Biochemist: What is the target, and where does the binder sit?

Structural biologist: It is 13461_t:CDS:1 from Funneliformis, possibly just one domain. The site is mostly helical, with target Tyr68, Leu69, Ile72 and Leu75 flanked by arginines 3, 4, 42, 47, 76 and 79. Every structure and binding outcome here is computed, not measured.

Biochemist: The target sequence is: MARRQDIQYILTNIDIDAVQNLPFNNDAQSVAAFARNRRIQRIITGRSLMERNVKREVTRILRSQNRYLTSIITLRLWRNCPNLRRQEFIRLAHAANSINRAMLPPRTMGFGNLMVSINIPQETRTEFESNLFHGVEF

The starting design, a 93-residue helical minibinder, is: SSSAEEAERRLELLEIMAEELMIEFWELRQEAAEEAEEDEEEEGEVFRKRARLLEAAIDLMIDMLAPMGGLSRDDQFELRDLIEDLREMFFGR

This is the structural model for those sequences.
Amino acid sequence: MARRQDIQYILTNIDIDAVQNLPFNNDAQSVAAFARNRRIQRIITGRSLMERNVKREVTRILRSQNRYLTSIITLRLWRNCPNLRRQEFIRLAHAANSINRAMLPPRTMGFGNLMVSINIPQETRTEFESNLFHGVEF
Amino acid sequence: SSSAEEAERRLELLEIMAEELMIEFWELRQEAAEEAEEDEEEEGEVFRKRARLLEAAIDLMIDMLAPMGGLSRDDQFELRDLIEDLREMFFGR
Repeated sequence: MARRQDIQYILTNIDIDAVQNLPFNNDAQSVAAFARNRRIQRIITGRSLMERNVKREVTRILRSQNRYLTSIITLRLWRNCPNLRRQEFIRLAHAANSINRAMLPPRTMGFGNLMVSINIPQETRTEFESNLFHGVEF
Repeated sequence: SSSAEEAERRLELLEIMAEELMIEFWELRQEAAEEAEEDEEEEGEVFRKRARLLEAAIDLMIDMLAPMGGLSRDDQFELRDLIEDLREMFFGR
């Protein structure tokens, strides 16, 4: 109960318009460049773009960083965001990922298939999920 | 289509469940910190048992997420990113 009070305090003081503002004035080139300059390994998602705004607001409200509360507040506000605005975040993320993917050299597989390799370990991710879920109980 | 609608409803349900699990985990961590601060020697057995139950719940939720049929590619990336955040929160630092 007292711990949910921190979440409610943040939600009461957070600026929803700031959270829902598309970062870098909706400029996919700027989003892509930011990710490259920060050497971000994960794919950019709409929720992760909103999380940047939420982190700024949570830090302002609490006067300290808190990644757990930032994650919780982001998911709450992402769930409650109007679908049209969520889609704007997702489209911005997709455009930024496409820009960064286009900067990679073609794969050596004969040019019939261009695969984007921006450090998304999808194959190892599937094995990781399987091993994590079942690897303890044999 | 109804397949896309069902996928969208499932994604919404999973987001709701993920939020609740994140909150439960945050609360559990605060309780554990308070117990350590109070110098209690209860081995933290209650904390460890609750942590194992939360880990089991997140593993079950991830298993439910494995069928991504009906989701657009962008929604699949959104879901995989959420799964990764949950894993970092529950299993890593």

What affinity change is expected from Gln30→Tyr + Asp85→Phe?

Structural biologist: A predicted decrease. Tyr30 still rests on target Arg3, but Phe85 trades salt bridges with target Arg42 and Arg47 for packing on Arg47 and Ser71, and the binder shifts. Losing those charge pairs is a likely cost.

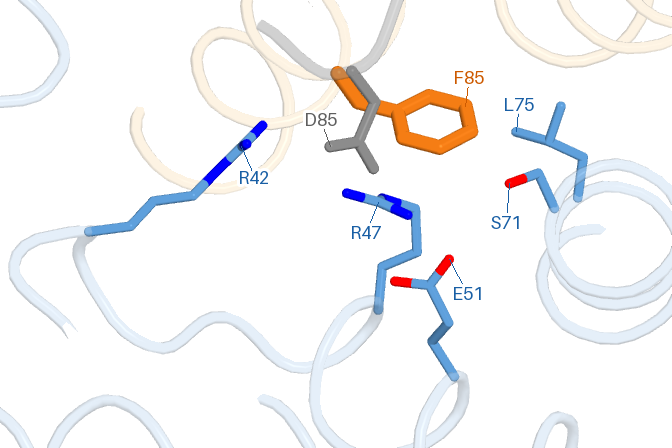
Asp85→Phe near target Arg42, Arg47 and Ser71, with the old side chain gray, the new one orange and target residues blue. Only one of the repeated predictions is pictured each time, with dashes for its possible hydrogen bonds; the description keeps to bonds found in a majority of the models.

Biochemist: True or false: Glu27→Pro + Gln30→Arg changes binding very little.

Structural biologist: False; predicted binding deteriorates. Pro27 gives up packing on target Arg3 and a salt bridge with Arg4, and may disturb the binder's first helix. Arg30 brings like charge beside target Arg3.

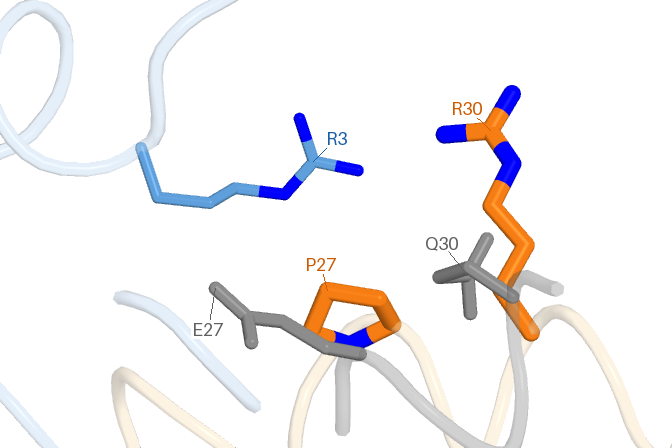
Glu27→Pro + Gln30→Arg beside target Arg3.

Biochemist: Assume Glu19→Leu + Ile23→Trp. Is binding predicted to drop?

Structural biologist: Yes, sharply, with no reliable pose. Glu19 normally pairs with target Arg76 and Arg79, while Ile23 nestles against target Arg4, Ile7 and Ile72. Leucine cannot form salt bridges, and tryptophan may be too bulky.

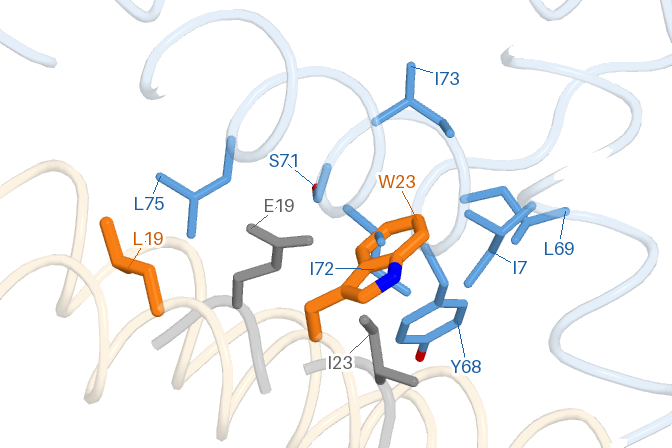
Glu19→Leu + Ile23→Trp laid onto the earlier pose, near target Ile7, Ile72 and Leu75.

Biochemist: Would you expect Glu15→Arg + Arg80→Met to help?

Structural biologist: No, it should hinder engagement badly. Glu15 packs on target Leu75 and Arg79 and pairs with Arg86; Arg15 only grazes the first two. Met80 gains contact with target Ile118, but added positive charge among arginines may outweigh that.

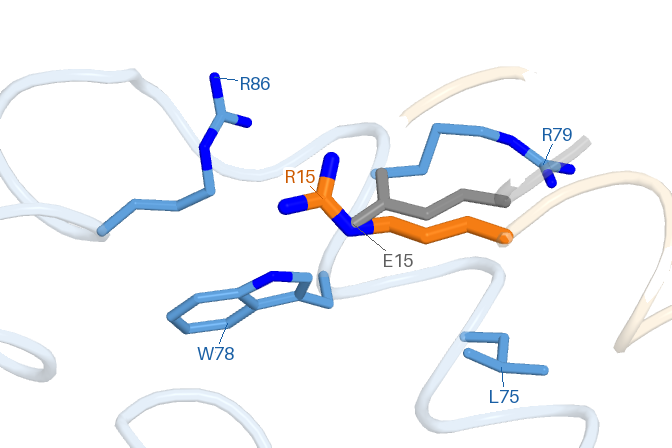
Glu15→Arg near target Leu75, Arg79 and Arg86.

Biochemist: What should Trp26→Tyr + Glu84→Gln do to affinity?

Structural biologist: Raise it, by prediction, making this the current lead. In a shifted pose, Tyr26 loses target Tyr68 but keeps Arg3, Leu69 and Ile72, and hydrogen-bonds to target Asp6. Gln84 lies against target Arg42 as Glu84 does. The new bond is a plausible, unproven explanation.

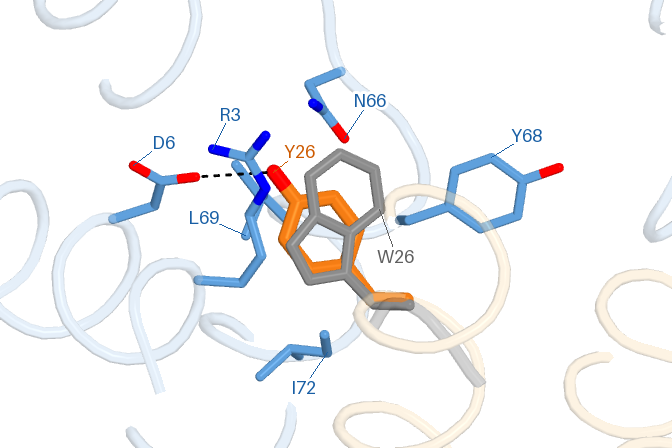
Trp26→Tyr among target Arg3, Asp6, Leu69 and Ile72.

Biochemist: True or false: Gln30→Asp + Arg80→Ile makes little difference.

Structural biologist: False; modelled binding weakens. Asp30 adds a salt bridge with target Arg3, and Ile80 reaches target Ile118. The binder shifts and its Ile23 leaves target Arg4, but the contacts don't clearly explain the decline.

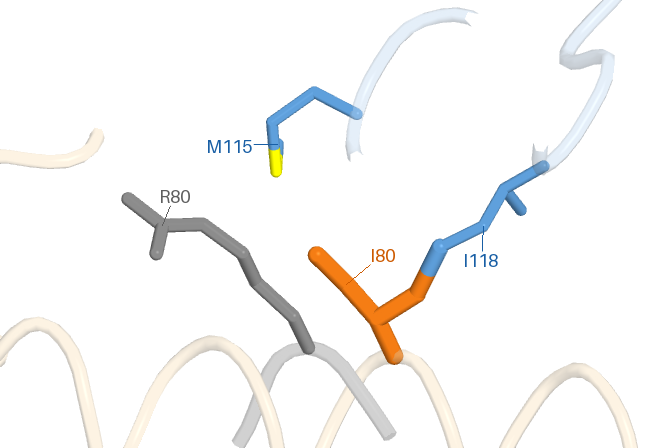
Arg80→Ile near target Met115 and Ile118.

Biochemist: Suppose Phe25→Leu + Glu55→Lys. Does binding fall?

Structural biologist: No, it is predicted to stay level. Leu25 loses packing on target Tyr68 and Phe128 and only brushes Leu132. Lys55 drops a hydrogen bond to target Arg125's backbone but lies against Glu123 and Phe128. New contacts with the target's tail may compensate. The current lead stays.

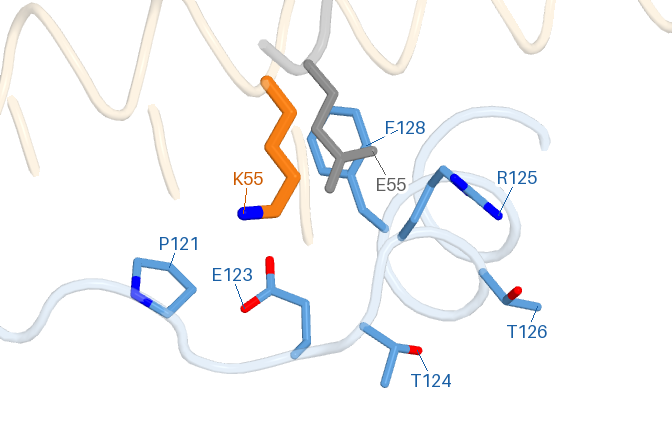
Glu55→Lys near target Glu123, Arg125 and Phe128.

Biochemist: Should Tyr26→Phe + Asp85→Glu help engagement?

Structural biologist: No, it should hinder it greatly. Phe26 still packs but lacks the hydroxyl that bonds to target Asp6. The longer Glu85 keeps target Arg42 and hydrogen-bonds to Ser71, but loses the Arg47 salt bridge. Either loss could matter.

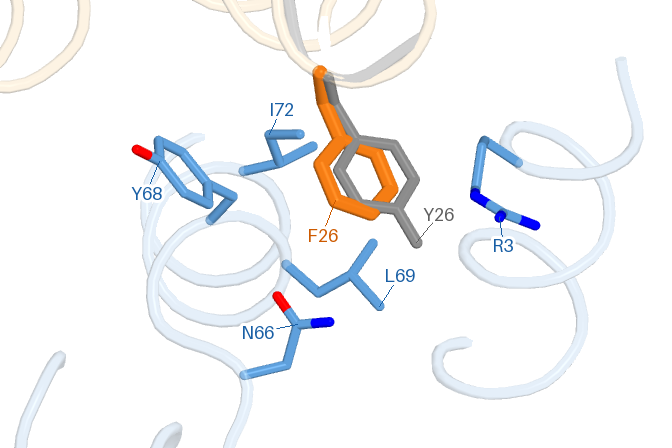
Tyr26→Phe among target Arg3, Tyr68, Leu69 and Ile72.

Biochemist: What affinity change do you expect from Glu15→Asp + Glu20→Leu?

Structural biologist: None to speak of in the prediction, so neither edit is kept. Asp15 withdraws from target Leu75 and barely reaches Arg79, and Leu20 forfeits a salt bridge with target Arg4. Those contacts appear dispensable.

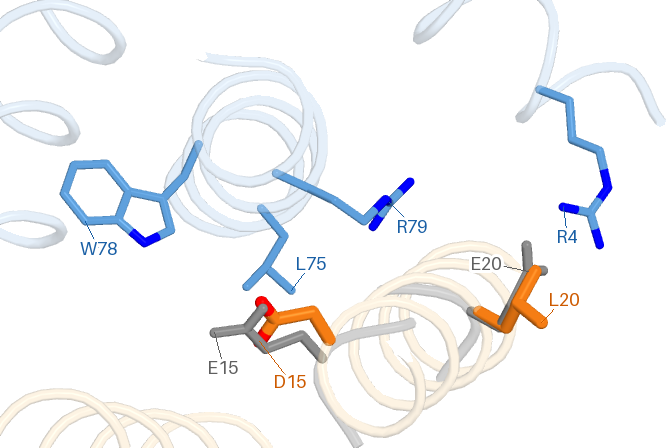
Glu15→Asp + Glu20→Leu near target Arg4, Leu75 and Arg79.

Biochemist: True or false: Glu19→Met + Leu28→Tyr hardly changes binding.

Structural biologist: False; computed binding deteriorates steeply. Met19 keeps packing on target Leu75 and Arg76 but loses the Arg76 and Arg79 salt bridges, while Tyr28 lets go of target Leu132. Both uncharged replacements at 19 accompany large drops, suggesting that its charge matters.

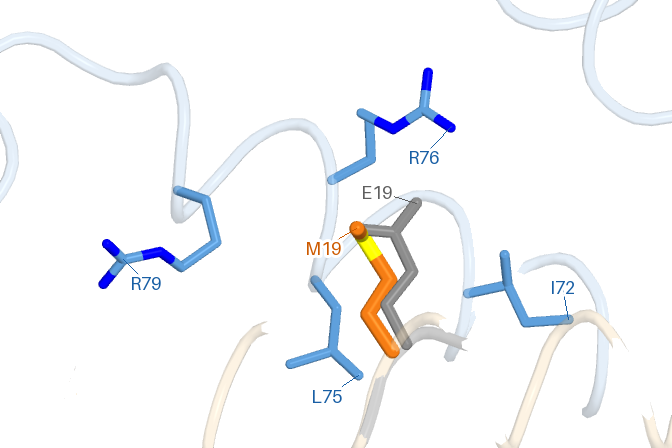
Glu19→Met near target Leu75, Arg76 and Arg79.

Biochemist: With Leu82→Glu + Arg93→Gln, is binding predicted to drop?

Structural biologist: Yes, heavily, and no dependable pose emerges. In the current lead, Leu82 packs against target Arg47, while Arg93 has no steady partner. Putting charge into that packing position is the likelier cause.

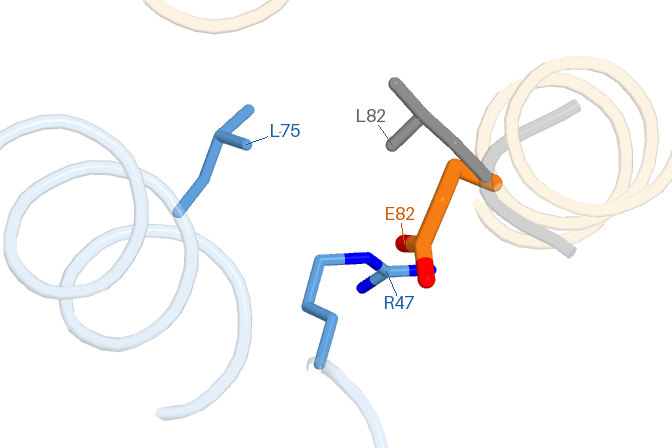
Leu82→Glu laid onto the earlier pose, near target Arg47 and Leu75.

Biochemist: Would you expect Glu20→Asp + Arg87→Tyr to help?

Structural biologist: Yes, it should, and it becomes the current lead. Asp20 loses the salt bridge with target Arg4, but where Arg87 only skims target Ile120, Tyr87 hydrogen-bonds to Glu127. The pose shifts, and binder Met61 meets target Phe128. These new contacts may explain the gain.

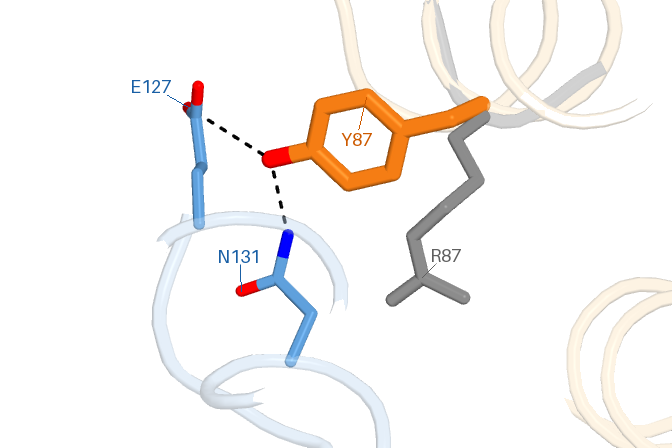
Arg87→Tyr near target Glu127 and Asn131.

Biochemist: How should affinity respond to Glu78→Gly + Phe91→Trp?

Structural biologist: A decrease is predicted. Glu78 packs on target Thr45 and Ile90 and hydrogen-bonds to the backbone of Gly46 and Arg47. Glycine loses all this and may loosen the helix. Trp91's new contact with target Phe128 apparently cannot compensate.

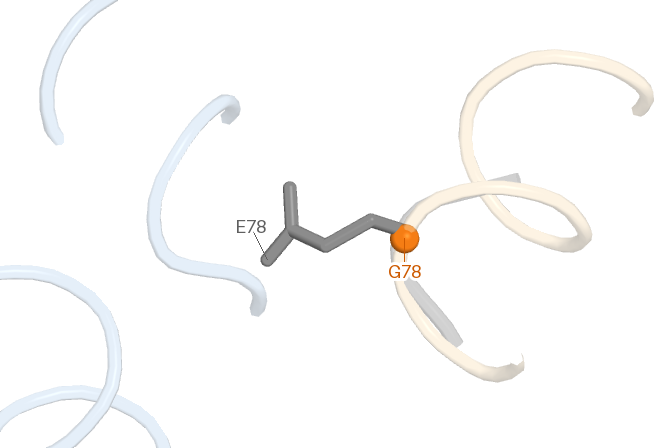
Glu78→Gly, with no target residue close enough to be drawn.

Biochemist: True or false: Leu82→Lys + Asp85→Ile has little effect.

Structural biologist: False; predicted binding falls drastically, leaving no trustworthy pose. Leu82 ordinarily packs on target Arg47 and Leu75, and Asp85 pairs with target Arg42 and Arg47. Adding a positive charge and removing a negative one probably suits this basic patch poorly.

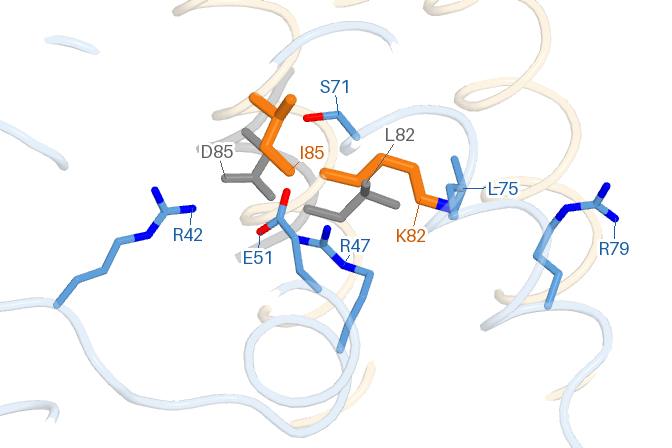
Leu82→Lys + Asp85→Ile laid onto the earlier pose, near target Arg42, Arg47 and Leu75.

Biochemist: Assume Glu27→Gln + Glu31→Lys. Does binding drop?

Structural biologist: No, it is modelled as level, and the current lead stands. Gln27 keeps target Arg3 but loses Arg4, salt bridge included, so that pair seems optional. Position 31 only grazes target Arg3 either way.

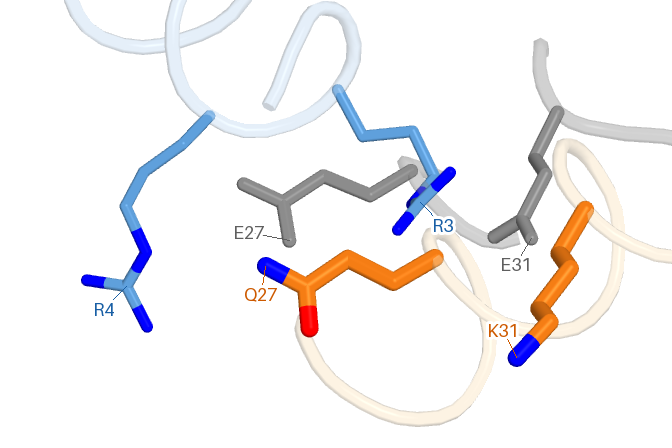
Glu27→Gln + Glu31→Lys near target Arg3 and Arg4.

Biochemist: Should Phe25→Leu + Arg93→Val help?

Structural biologist: No, predicted engagement seems unaffected, so neither is carried forward. Leu25 preserves packing on target Tyr68. Val93 loses a backbone hydrogen bond with target Arg67, apparently at little cost.

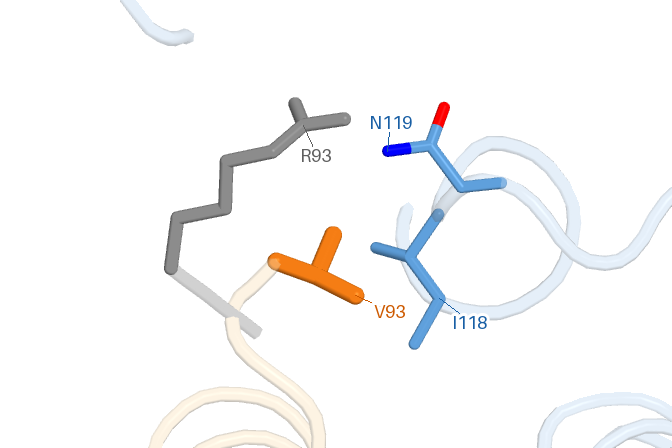
Arg93→Val near target Ile118 and Asn119.

Biochemist: What is the expected affinity change for Ala18→Glu + Tyr87→Arg?

Structural biologist: A large predicted decrease, with no reliable pose. Arg87 removes the tyrosine bonded to target Glu127, yet earlier designs dock with arginine there. That casts suspicion on Glu18, which puts bulk and charge where alanine just brushes target Leu75.

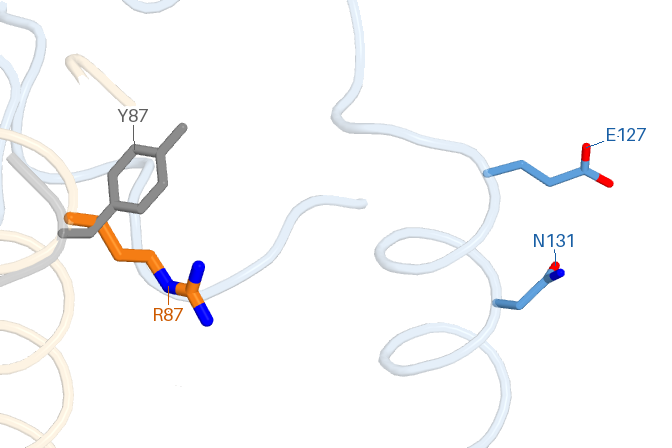
Tyr87→Arg near target Glu127 and Asn131.

Biochemist: True or false: Glu27→Gln + Arg93→Glu changes binding very little.

Structural biologist: False; predicted binding worsens. Gln27 again loses target Arg4, and Glu93 loses the bond to target Arg67. Each loss is tolerated in another design, so their combination or the new charge at 93 may be responsible; the contacts don't settle it.

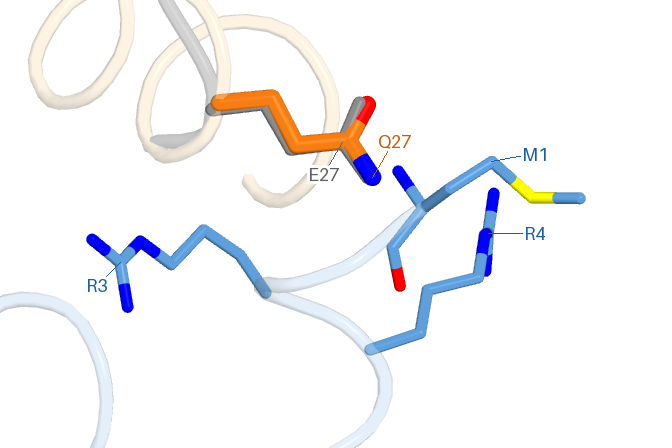
Glu27→Gln near target Met1, Arg3 and Arg4.

Biochemist: Which design is best overall?

Structural biologist: The one carrying Glu20→Asp + Trp26→Tyr + Glu84→Gln + Arg87→Tyr. It is predicted to bind far better than the start, with a confidently modelled interface.

Its sequence is: SSSAEEAERRLELLEIMAEDLMIEFYELRQEAAEEAEEDEEEEGEVFRKRARLLEAAIDLMIDMLAPMGGLSRDDQFELRDLIQDLYEMFFGR

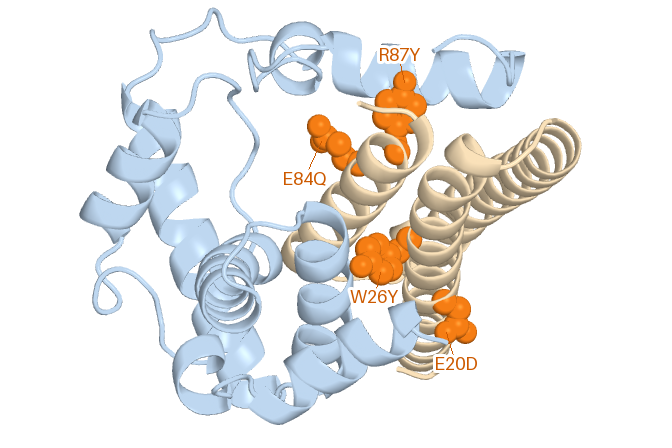
The final complex, with the target pale blue, the binder pale orange and side chains differing from the start as orange spheres.

Biochemist: So what does this target want from a binder?

Structural biologist: The predictions favor a hydrophobic center ringed by acids, though paired edits make individual credit an inference. Binder Met22, Ile23 and Leu82 cover target Ile7, Ile72 and Leu75. Binder Glu19 pairs with target Arg76 and Arg79, binder Asp81 and Asp85 with target Arg42 and Arg47, and binder Glu78 holds the target backbone nearby. Tyrosines at binder 26 and 87 offer hydrogen bonds to target Asp6 and Glu127. Binder positions 20, 25 and 31 look more forgiving.

The predictions argue against removing the acids at 19, 78 or 85, lengthening Asp85, placing charge at 18 or 82, and introducing a bulky ring at 23. They also disfavor proline in the first helix, and arginine at 15 or 30, facing the target's own arginines.